The starting design was a 71-residue helical minibinder directed at a methyltransferase domain-containing protein from Candidatus Woesebacteria.

Target sequence: MNLTSVPLTYHWLIRKSIGRGIKTVLDVGCGDGEFISYISKGEKWKITGVDQHKSSILEAEKKGVYKKIYKSDVVHLPHEVRKSKYDLVFCSQVLEHLSKRNGKAAIKEWEKLSKRRIIITTPVKFIPYDRIEKDEKSENPYNIHLSGWAPEEFLKLGYSVRGQGSKLVYGKNGLLRKFPRLYWPPLILLSYLISILIYYRPYLATYLIAVKNK

Starting design: MSKRFIRRTAKRYGMTEEEAKYFLLFLMLFEPNPSEFLEDVEKSGGGEDDSSLFSSFFSSFFLPFLKRILD

Predicted complex (target, then binder):
């Protein structure tokens, strides 16, 4: 399977953002390791993983791409991880599961561990959240997202930001959620056809890809 | 993707396991978390139609194309 071969799609964009000259990788919030196994094909990377969930770690170990995986909180990385620097620090689909405060602090710490590049991916939440729910603990047991991140927040931190996936098609109020599955192939094709616009306009995208080179 | 998830998807949408695999890979071009996405769509009332029409259309038009670009 070659998920990195179709231009402007999720795996392709991330693979292109990684570029060349990477030997060591920190995969923060590695999950079951499926994503990194696609993008690391043909590479000789020394990959260190971090994740909180033992069952995910067991699956990630089966992928055979990690040098070592640590069971840890991604906000407070263990000393064994923090004592090293990595050519690439990769944080895919992690940030939205942290509170805004913890997320901002975590980004600073993750950046310190990168030698060449840090890549962060997260769902786009464009409009500033102006509801007064500050200081309330999330009491919603179904809330898998604790924070929303806009492209401007990363731009202010010195990241370049690109978009992936049309919000019109894949978004929370997108067309795939409104139409029968028979319409999904042409709708997904529509999302692909506008991908070049979405790439340069991350606030129209489902996901952002934030990259900082050092 | 686990084999269990592919089998569940195949059963749920009335398709072969091969068709389900490529359907999920097609979705993954833009959605890295297909399991969560599909669950959310179903909770939102995203239309579930007669799966035999969808499966037939998918295998006739999209499966050969997807095999070409993903293989």
């Amino acid at each position: 399977m070659n998920l990195t071969s179709v231009p402007l799609t999720y795996h392709w964009l991330i693979r292109k953002s990684i570029g060349r000259g990477i030997k060591t990788v920190l995969d923060v919030g590695c999950g079951d390791g499926e994503f990194i196994s696609y993008i690391s094909k043909g590479e000789k990377w020394k990959i260190t993983g971090v994740d909180q969930h033992k069952s995910s770690i067991l699956e990630a170990e089966k992928k055979g791409v990690y040098k070592k995986i640590y069971k840890s909180d991604v906000v407070h990385l263990p000393h064994e991880v923090r004592k090293s620097k990595y050519d690439l620090v990769f944080c895919s689909q992690v940030l939205e599961h942290l509170s805004k405060r913890n997320g901002k602090a975590a980004i600073k710490e993750w950046e310190k561990l990168s030698k060449r590049r840090i890549i962060i991916t997260t769902p786009v939440k464009f409009i500033p959240y102006d509801r007064i729910e500050k200081d309330e603990k999330s009491e919603n047991p179904y809330n898998i997202h604790l924070s929303g991140w806009a492209p401007e927040e990363f731009l202010k931190l010195g990241y370049s930001v690109r978009g992936q996936g049309s919000k019109l098609v894949y978004g929370k109020n997108g067309l795939l959620r409104k139409f029968p599955r028979l319409y999904w192939p042409p709708l997904i094709l529509l999302s692909y056809l506008i991908s070049i616009l979405i790439y340069y306009r991350p606030y129209l995208a489902t996901y952002l890809i934030a990259v900082k080179n050092k | 993707m686990s084999k269990r998830f592919i089998r569940r998807t195949a059963k749920r949408y009335g398709m072969t396991e091969e068709e389900a695999k490529y359907f999920l890979l097609f979705l993954m071009l833009f959605e890295p978390n297909p399991s969560e996405f599909l669950e959310d769509v179903e909770k939102s009332g995203g239309g579930e139609d007669d799966s035999s029409l969808f499966s037939s259309f998918f295998s006739s038009f999209f499966l050969p194309f997807l095999k070409r670009i993903l293989d």

The binder's second helix lay across the target's N-terminal segment and a hydrophobic surface formed by Y170, W184, P185, I188 and Y192. Its third helix met target L176, R177 and W184, and its fourth reached target R181, L182 and P185. All structures and outcomes described here were computed, not measured. Each variant was compared with the working design, the best obtained up to that point.

F30I was predicted to weaken binding. In the binder's second helix, phenylalanine had contacted target T9, Y170, I188 and Y192. Isoleucine traded T9 for S191 and made backbone hydrogen bonds to Q164 and Y170, while binder L29 and L70 lost theirs to target Y10 and N2. The helix apparently settled differently, without net benefit.

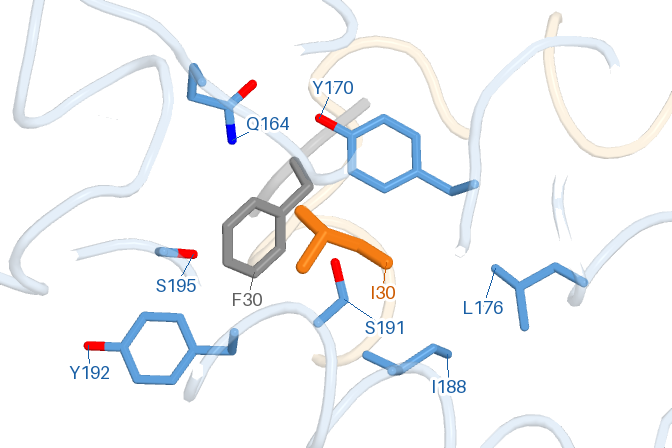
F30I near target Q164, Y170, I188 and Y192, with the old side chain gray, the new one orange and target residues blue. These views use one predicted model apiece and draw its polar contacts as dashes; the description keeps to bonds found in a majority of the models.

The predicted outcome of L25Q, N33D, E36L and F57Y together was a loss of binding. Y57 added target P185 to its L182 contact, but polar Q25 gave up the hydrophobic target L3, and binder L70 lost its backbone bond to target N2. Positions 33 and 36 remained marginal. No single substitution could be blamed.

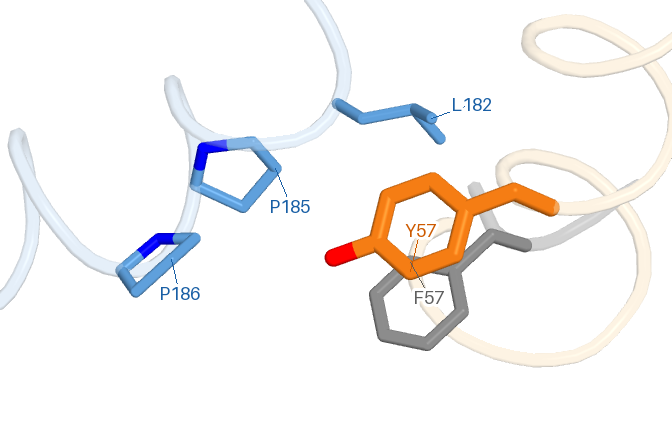
F57Y beside target L182, P185 and P186.

S51T, in the fourth helix, was neutral with respect to predicted affinity. Both serine and threonine only grazed target R181, so the extra methyl group seemingly had little to engage.

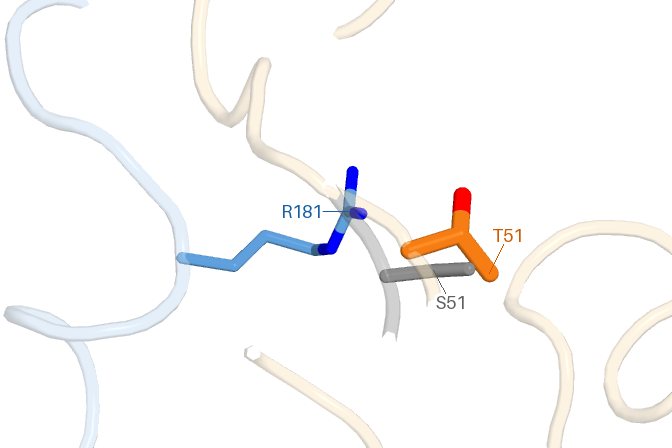
S51T beside target R181.

With M1E, F26D, F30Y and F37P, binding was expected to decrease sharply, and the binder could not be placed reliably. Binder F26 had covered target P185 and I188, and F37 had met target Y170, L176 and W184. A charge against nonpolar surface and a proline within a helix were plausible liabilities, although neither was tested alone.

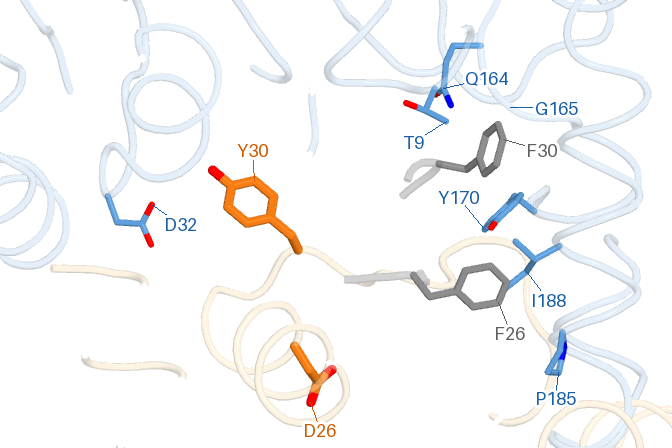
F30Y and F26D laid onto the earlier design's pose, near target T9, Y170, P185 and I188.

The predicted effect of V41T was that binding became neither stronger nor weaker. The similarly shaped threonine kept the third helix against target W184 but lost valine's contact with R177, which appeared dispensable at this position.

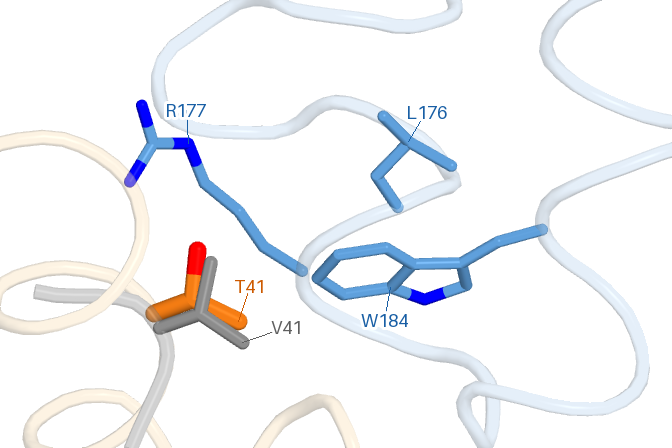
V41T beside target L176, R177 and W184.

The combination of F30L, L38H, G45L and F62L was a heavy loser for predicted binding and yielded no dependable pose. It altered the side chains meeting target Y170 (position 30), W184 (position 38) and P185 (position 62), along with a loop glycine near target R177. Their separate effects could not be resolved.

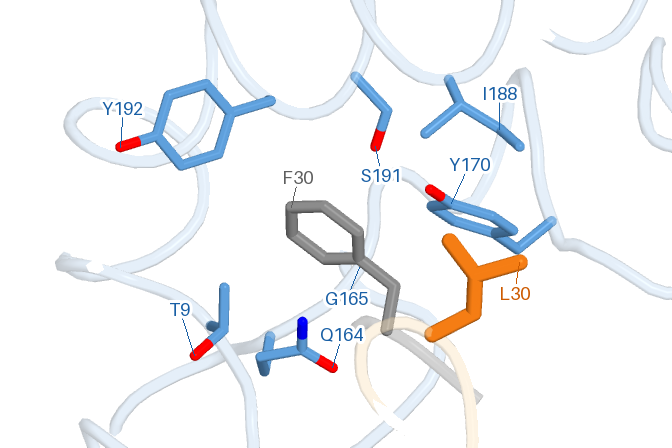
F30L among target T9, Y170, I188 and Y192.

The computed outcome of F23Y, L29M, E31D and G45L was a large loss of binding, again with an uncertain placement. Binder F23 had rested against target W184, L29 against V6 and T9, and E31 had hydrogen-bonded to Y207. The shorter aspartate might not have reached that tyrosine. G45L, shared with the preceding variant, might instead have restricted the loop.

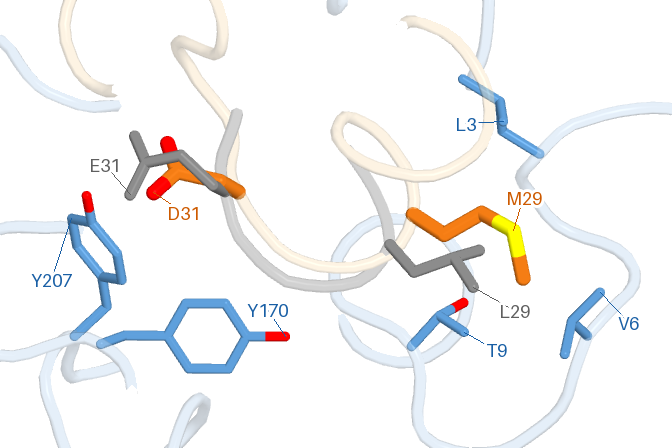
L29M and E31D near target V6, T9, Y170 and Y207.

L70I reduced predicted affinity. Near the binder's C-terminus, leucine had formed a backbone hydrogen bond with target N2, whereas isoleucine leaned against target M1. Branching close to the backbone may have disfavored the earlier arrangement.

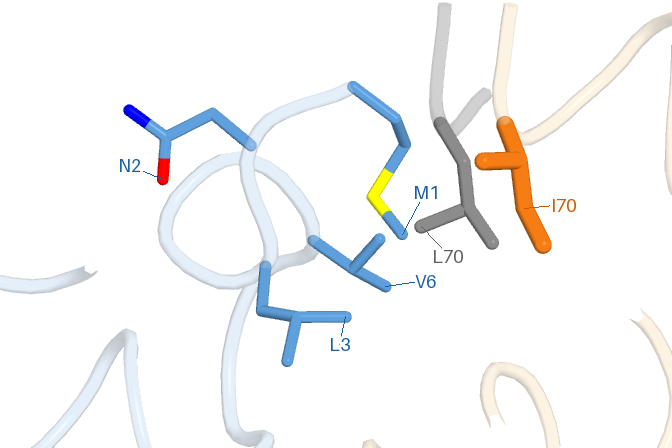
L70I beside target M1, N2, L3 and V6.

With Y22F, binding was expected to decrease. Neither ring at this second-helix position contacted the target consistently, and binder M28 gained a contact with target L3, so the interface did not explain the loss.

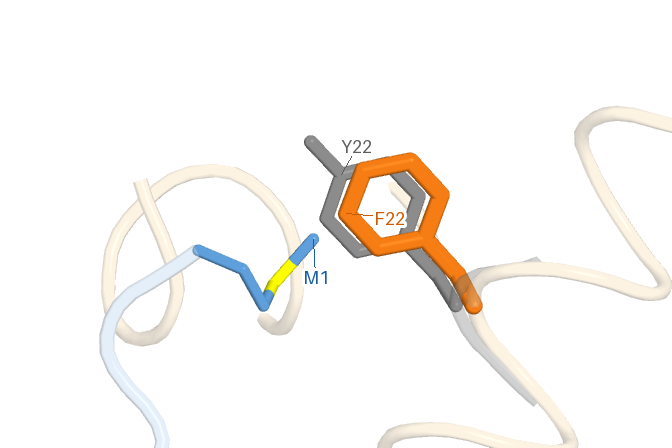
Y22F near target M1.

K21Q was predicted to leave binding neither stronger nor weaker. Lysine and glutamine both only brushed target M1, suggesting that the charge mattered little here. Binder M28 again reached target L3, a contact that did not by itself track the outcome.

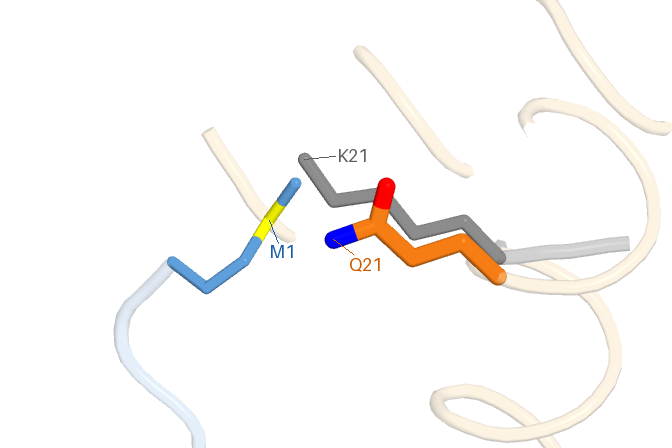
K21Q near target M1.

L27H was a loser for predicted binding. Histidine still met target W184, but binder F37, F57 and F62 lost their contacts with target W184, L182 and P185, respectively. A polar ring within this hydrophobic cluster probably disturbed the seating of the neighboring helices.

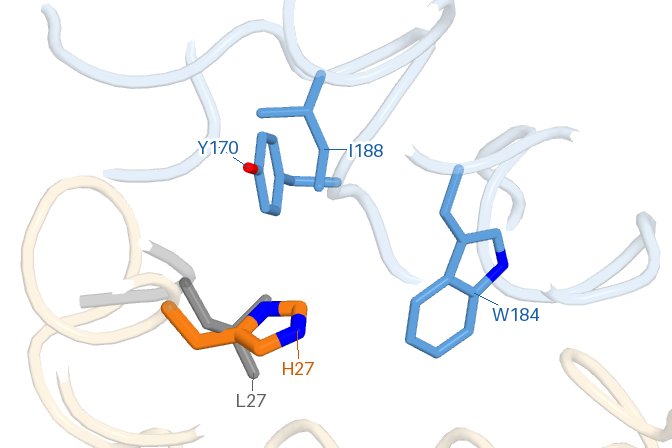
L27H beside target Y170, W184 and I188.

The predicted outcome of D40E, V41L, G47M and L70Q was a loss of binding. E40 preserved the salt bridge to target R177 and L41 additionally reached L176, while M47 remained peripheral and Q70 exchanged the backbone bond to target N2 for contact with M1. Binder F23 and F37 left target W184, and F30 left Y170. These aromatic losses may have outweighed the added contacts.

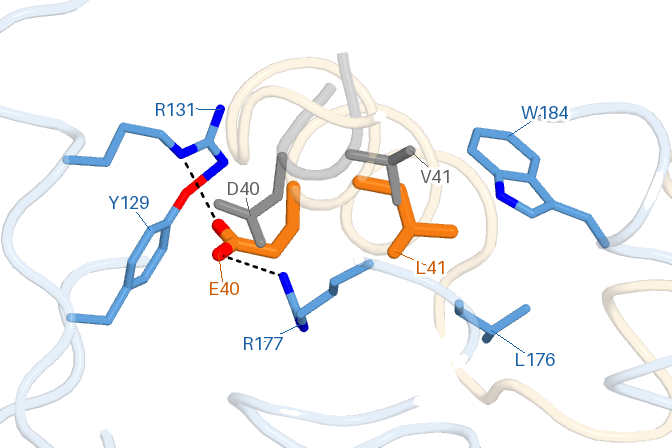
V41L and D40E beside target L176, R177 and W184.

F30G enhanced predicted affinity and became the working design. The phenylalanine contacts disappeared, but the backbones of G30 and binder L27 both hydrogen-bonded to target Y170, and binder F26 extended to target L189. Binder L29 left target T9 and Y10, instead meeting Y192 and bonding to Q164 through its backbone. Isoleucine had caused some of the same shifts without the L27 bond, suggesting that the helix seated best with no side chain at position 30.

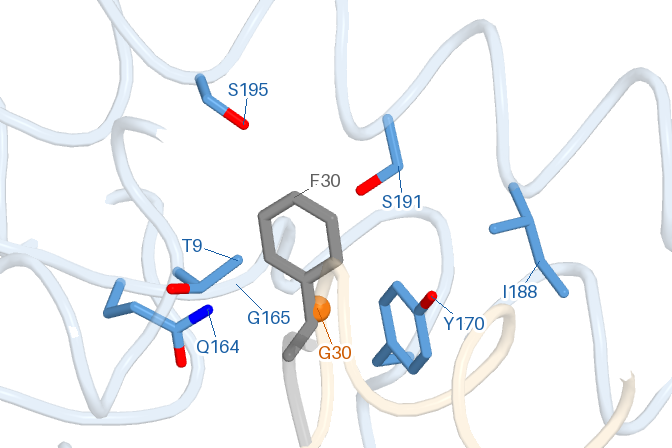
F30G among target Q164, G165, Y170 and I188.

With Y13E, F23V, N33S and G47I, binding was expected to decrease. E13 formed a salt bridge with target R181, but the smaller V23 no longer reached W184. S33 lost hydrogen bonds to target Q93 and Y207, I47 lost a backbone bond to R181, and binder L29 and D49 lost bonds to target Q164 and L182. The new charge pair evidently did not compensate.

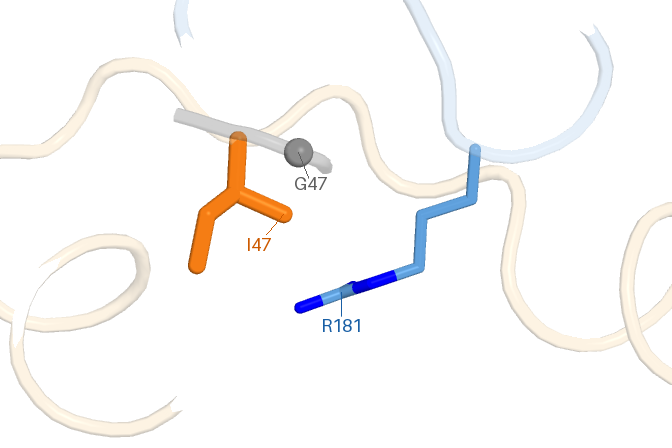
G47I beside target R181, with the old binder laid onto the new pose.

I69M was expected to make binding neither stronger nor weaker. Isoleucine had no consistent target partner in this working design, and the longer methionine reached target L189. The added hydrophobic contact brought no clear benefit, and the substitution was not retained.

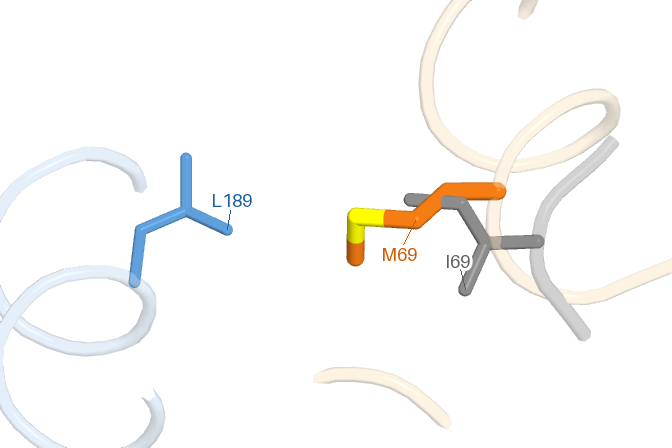
I69M beside target L189.

F5E, F57K, F65L and L70F together were a winner for predicted binding, and all were carried forward. F70 moved from target M1 to V6, a nonpolar partner suited to its ring, and binder L29 gained target I188. K57 retained target L182, presumably through its aliphatic stem, L65 retained target L189, and E5 stayed away from the interface. The gain could not be assigned to any one substitution.

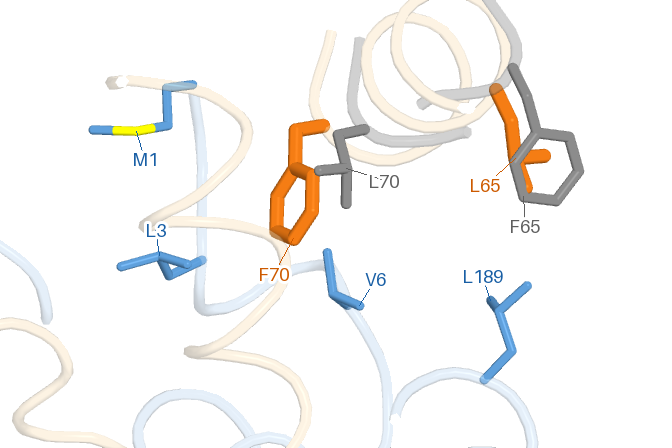
L70F and F65L near target M1, L3, V6 and L189.

The computed outcome of L29R was a large loss of binding. Arginine kept target Y192 and the backbone bond to Q164 but exchanged I188 for T9. Binder L27 and G30 both lost their hydrogen bonds to target Y170, and L27 also left W184. A long, charged side chain on this hydrophobic surface probably displaced the end of the helix.

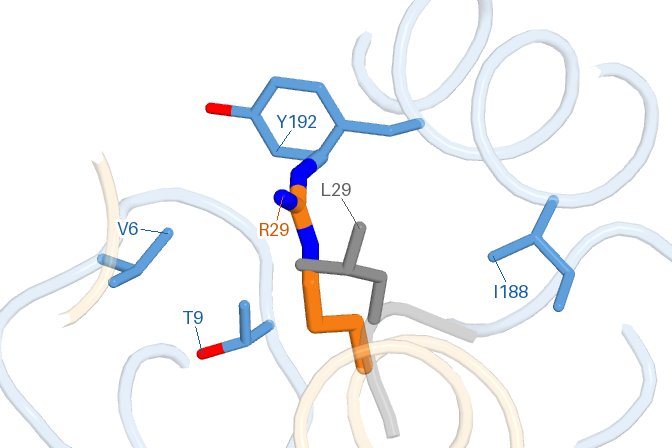
L29R among target V6, T9, I188 and Y192.

D49T was neutral with respect to predicted affinity. In the loop before the fourth helix, threonine kept contact with target R181 but lost P180 and aspartate's hydrogen bonds to the R181 and L182 backbone. New contacts from binder G47 to the target R181 backbone and from binder F54 to target L182 may have offset this.

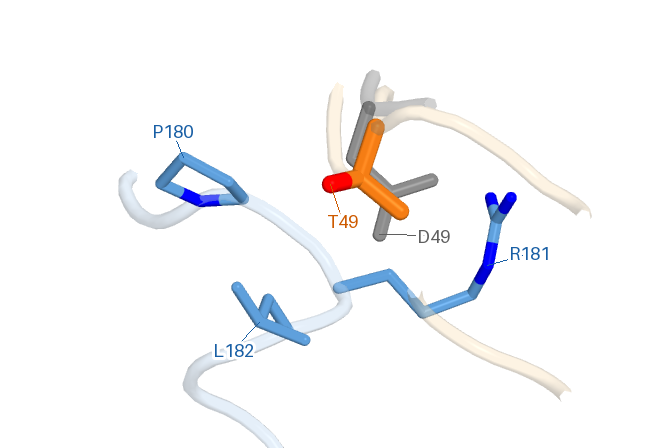
D49T beside target P180, R181 and L182.

The best design overall carried F5E, F30G, F57K, F65L and L70F. Its predicted binding was far better than that of the starting design, and its interface was modelled with confidence.

Final design: MSKREIRRTAKRYGMTEEEAKYFLLFLMLGEPNPSEFLEDVEKSGGGEDDSSLFSSKFSSFFLPLLKRIFD

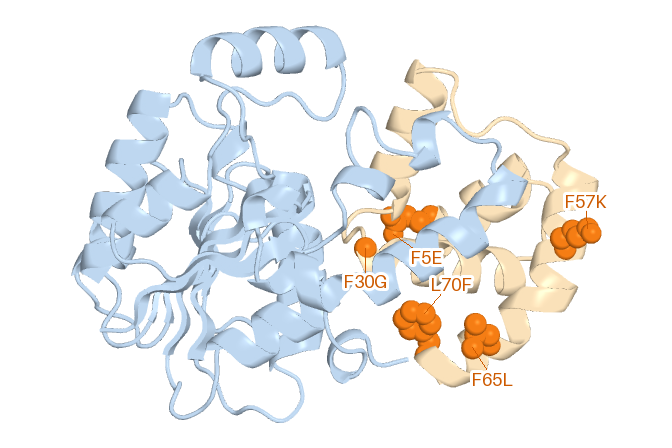
The whole final complex, with the target pale blue, the binder pale orange and side chains that differ from the start as orange spheres.

The predictions favored a binder whose second helix sat closely against target Y170, with glycine at position 30 and backbone hydrogen bonds from positions 27 and 30. Leucine was preferred at binder position 27, against target W184 and I188, and at position 29, against target I188 and Y192. Binder F23, F37 and L38 completed the hydrophobic cover of target W184, while F26, F62 and L65 lined the target's P185 to L189 surface. Around this core, binder E31 and N33 bonded to target Y207, D40 paired with target R177, and F70 met target V6, although their individual contributions were not isolated.

Binder positions 21, 41, 49, 51 and 69 tolerated the modest changes tried. The predictions argued against histidine at 27, arginine at 29, isoleucine at 30 or 70, phenylalanine at 22, and changing several core hydrophobic residues at once. Added peripheral contacts were not enough to improve predicted binding when the fit around target Y170 and W184 was disturbed.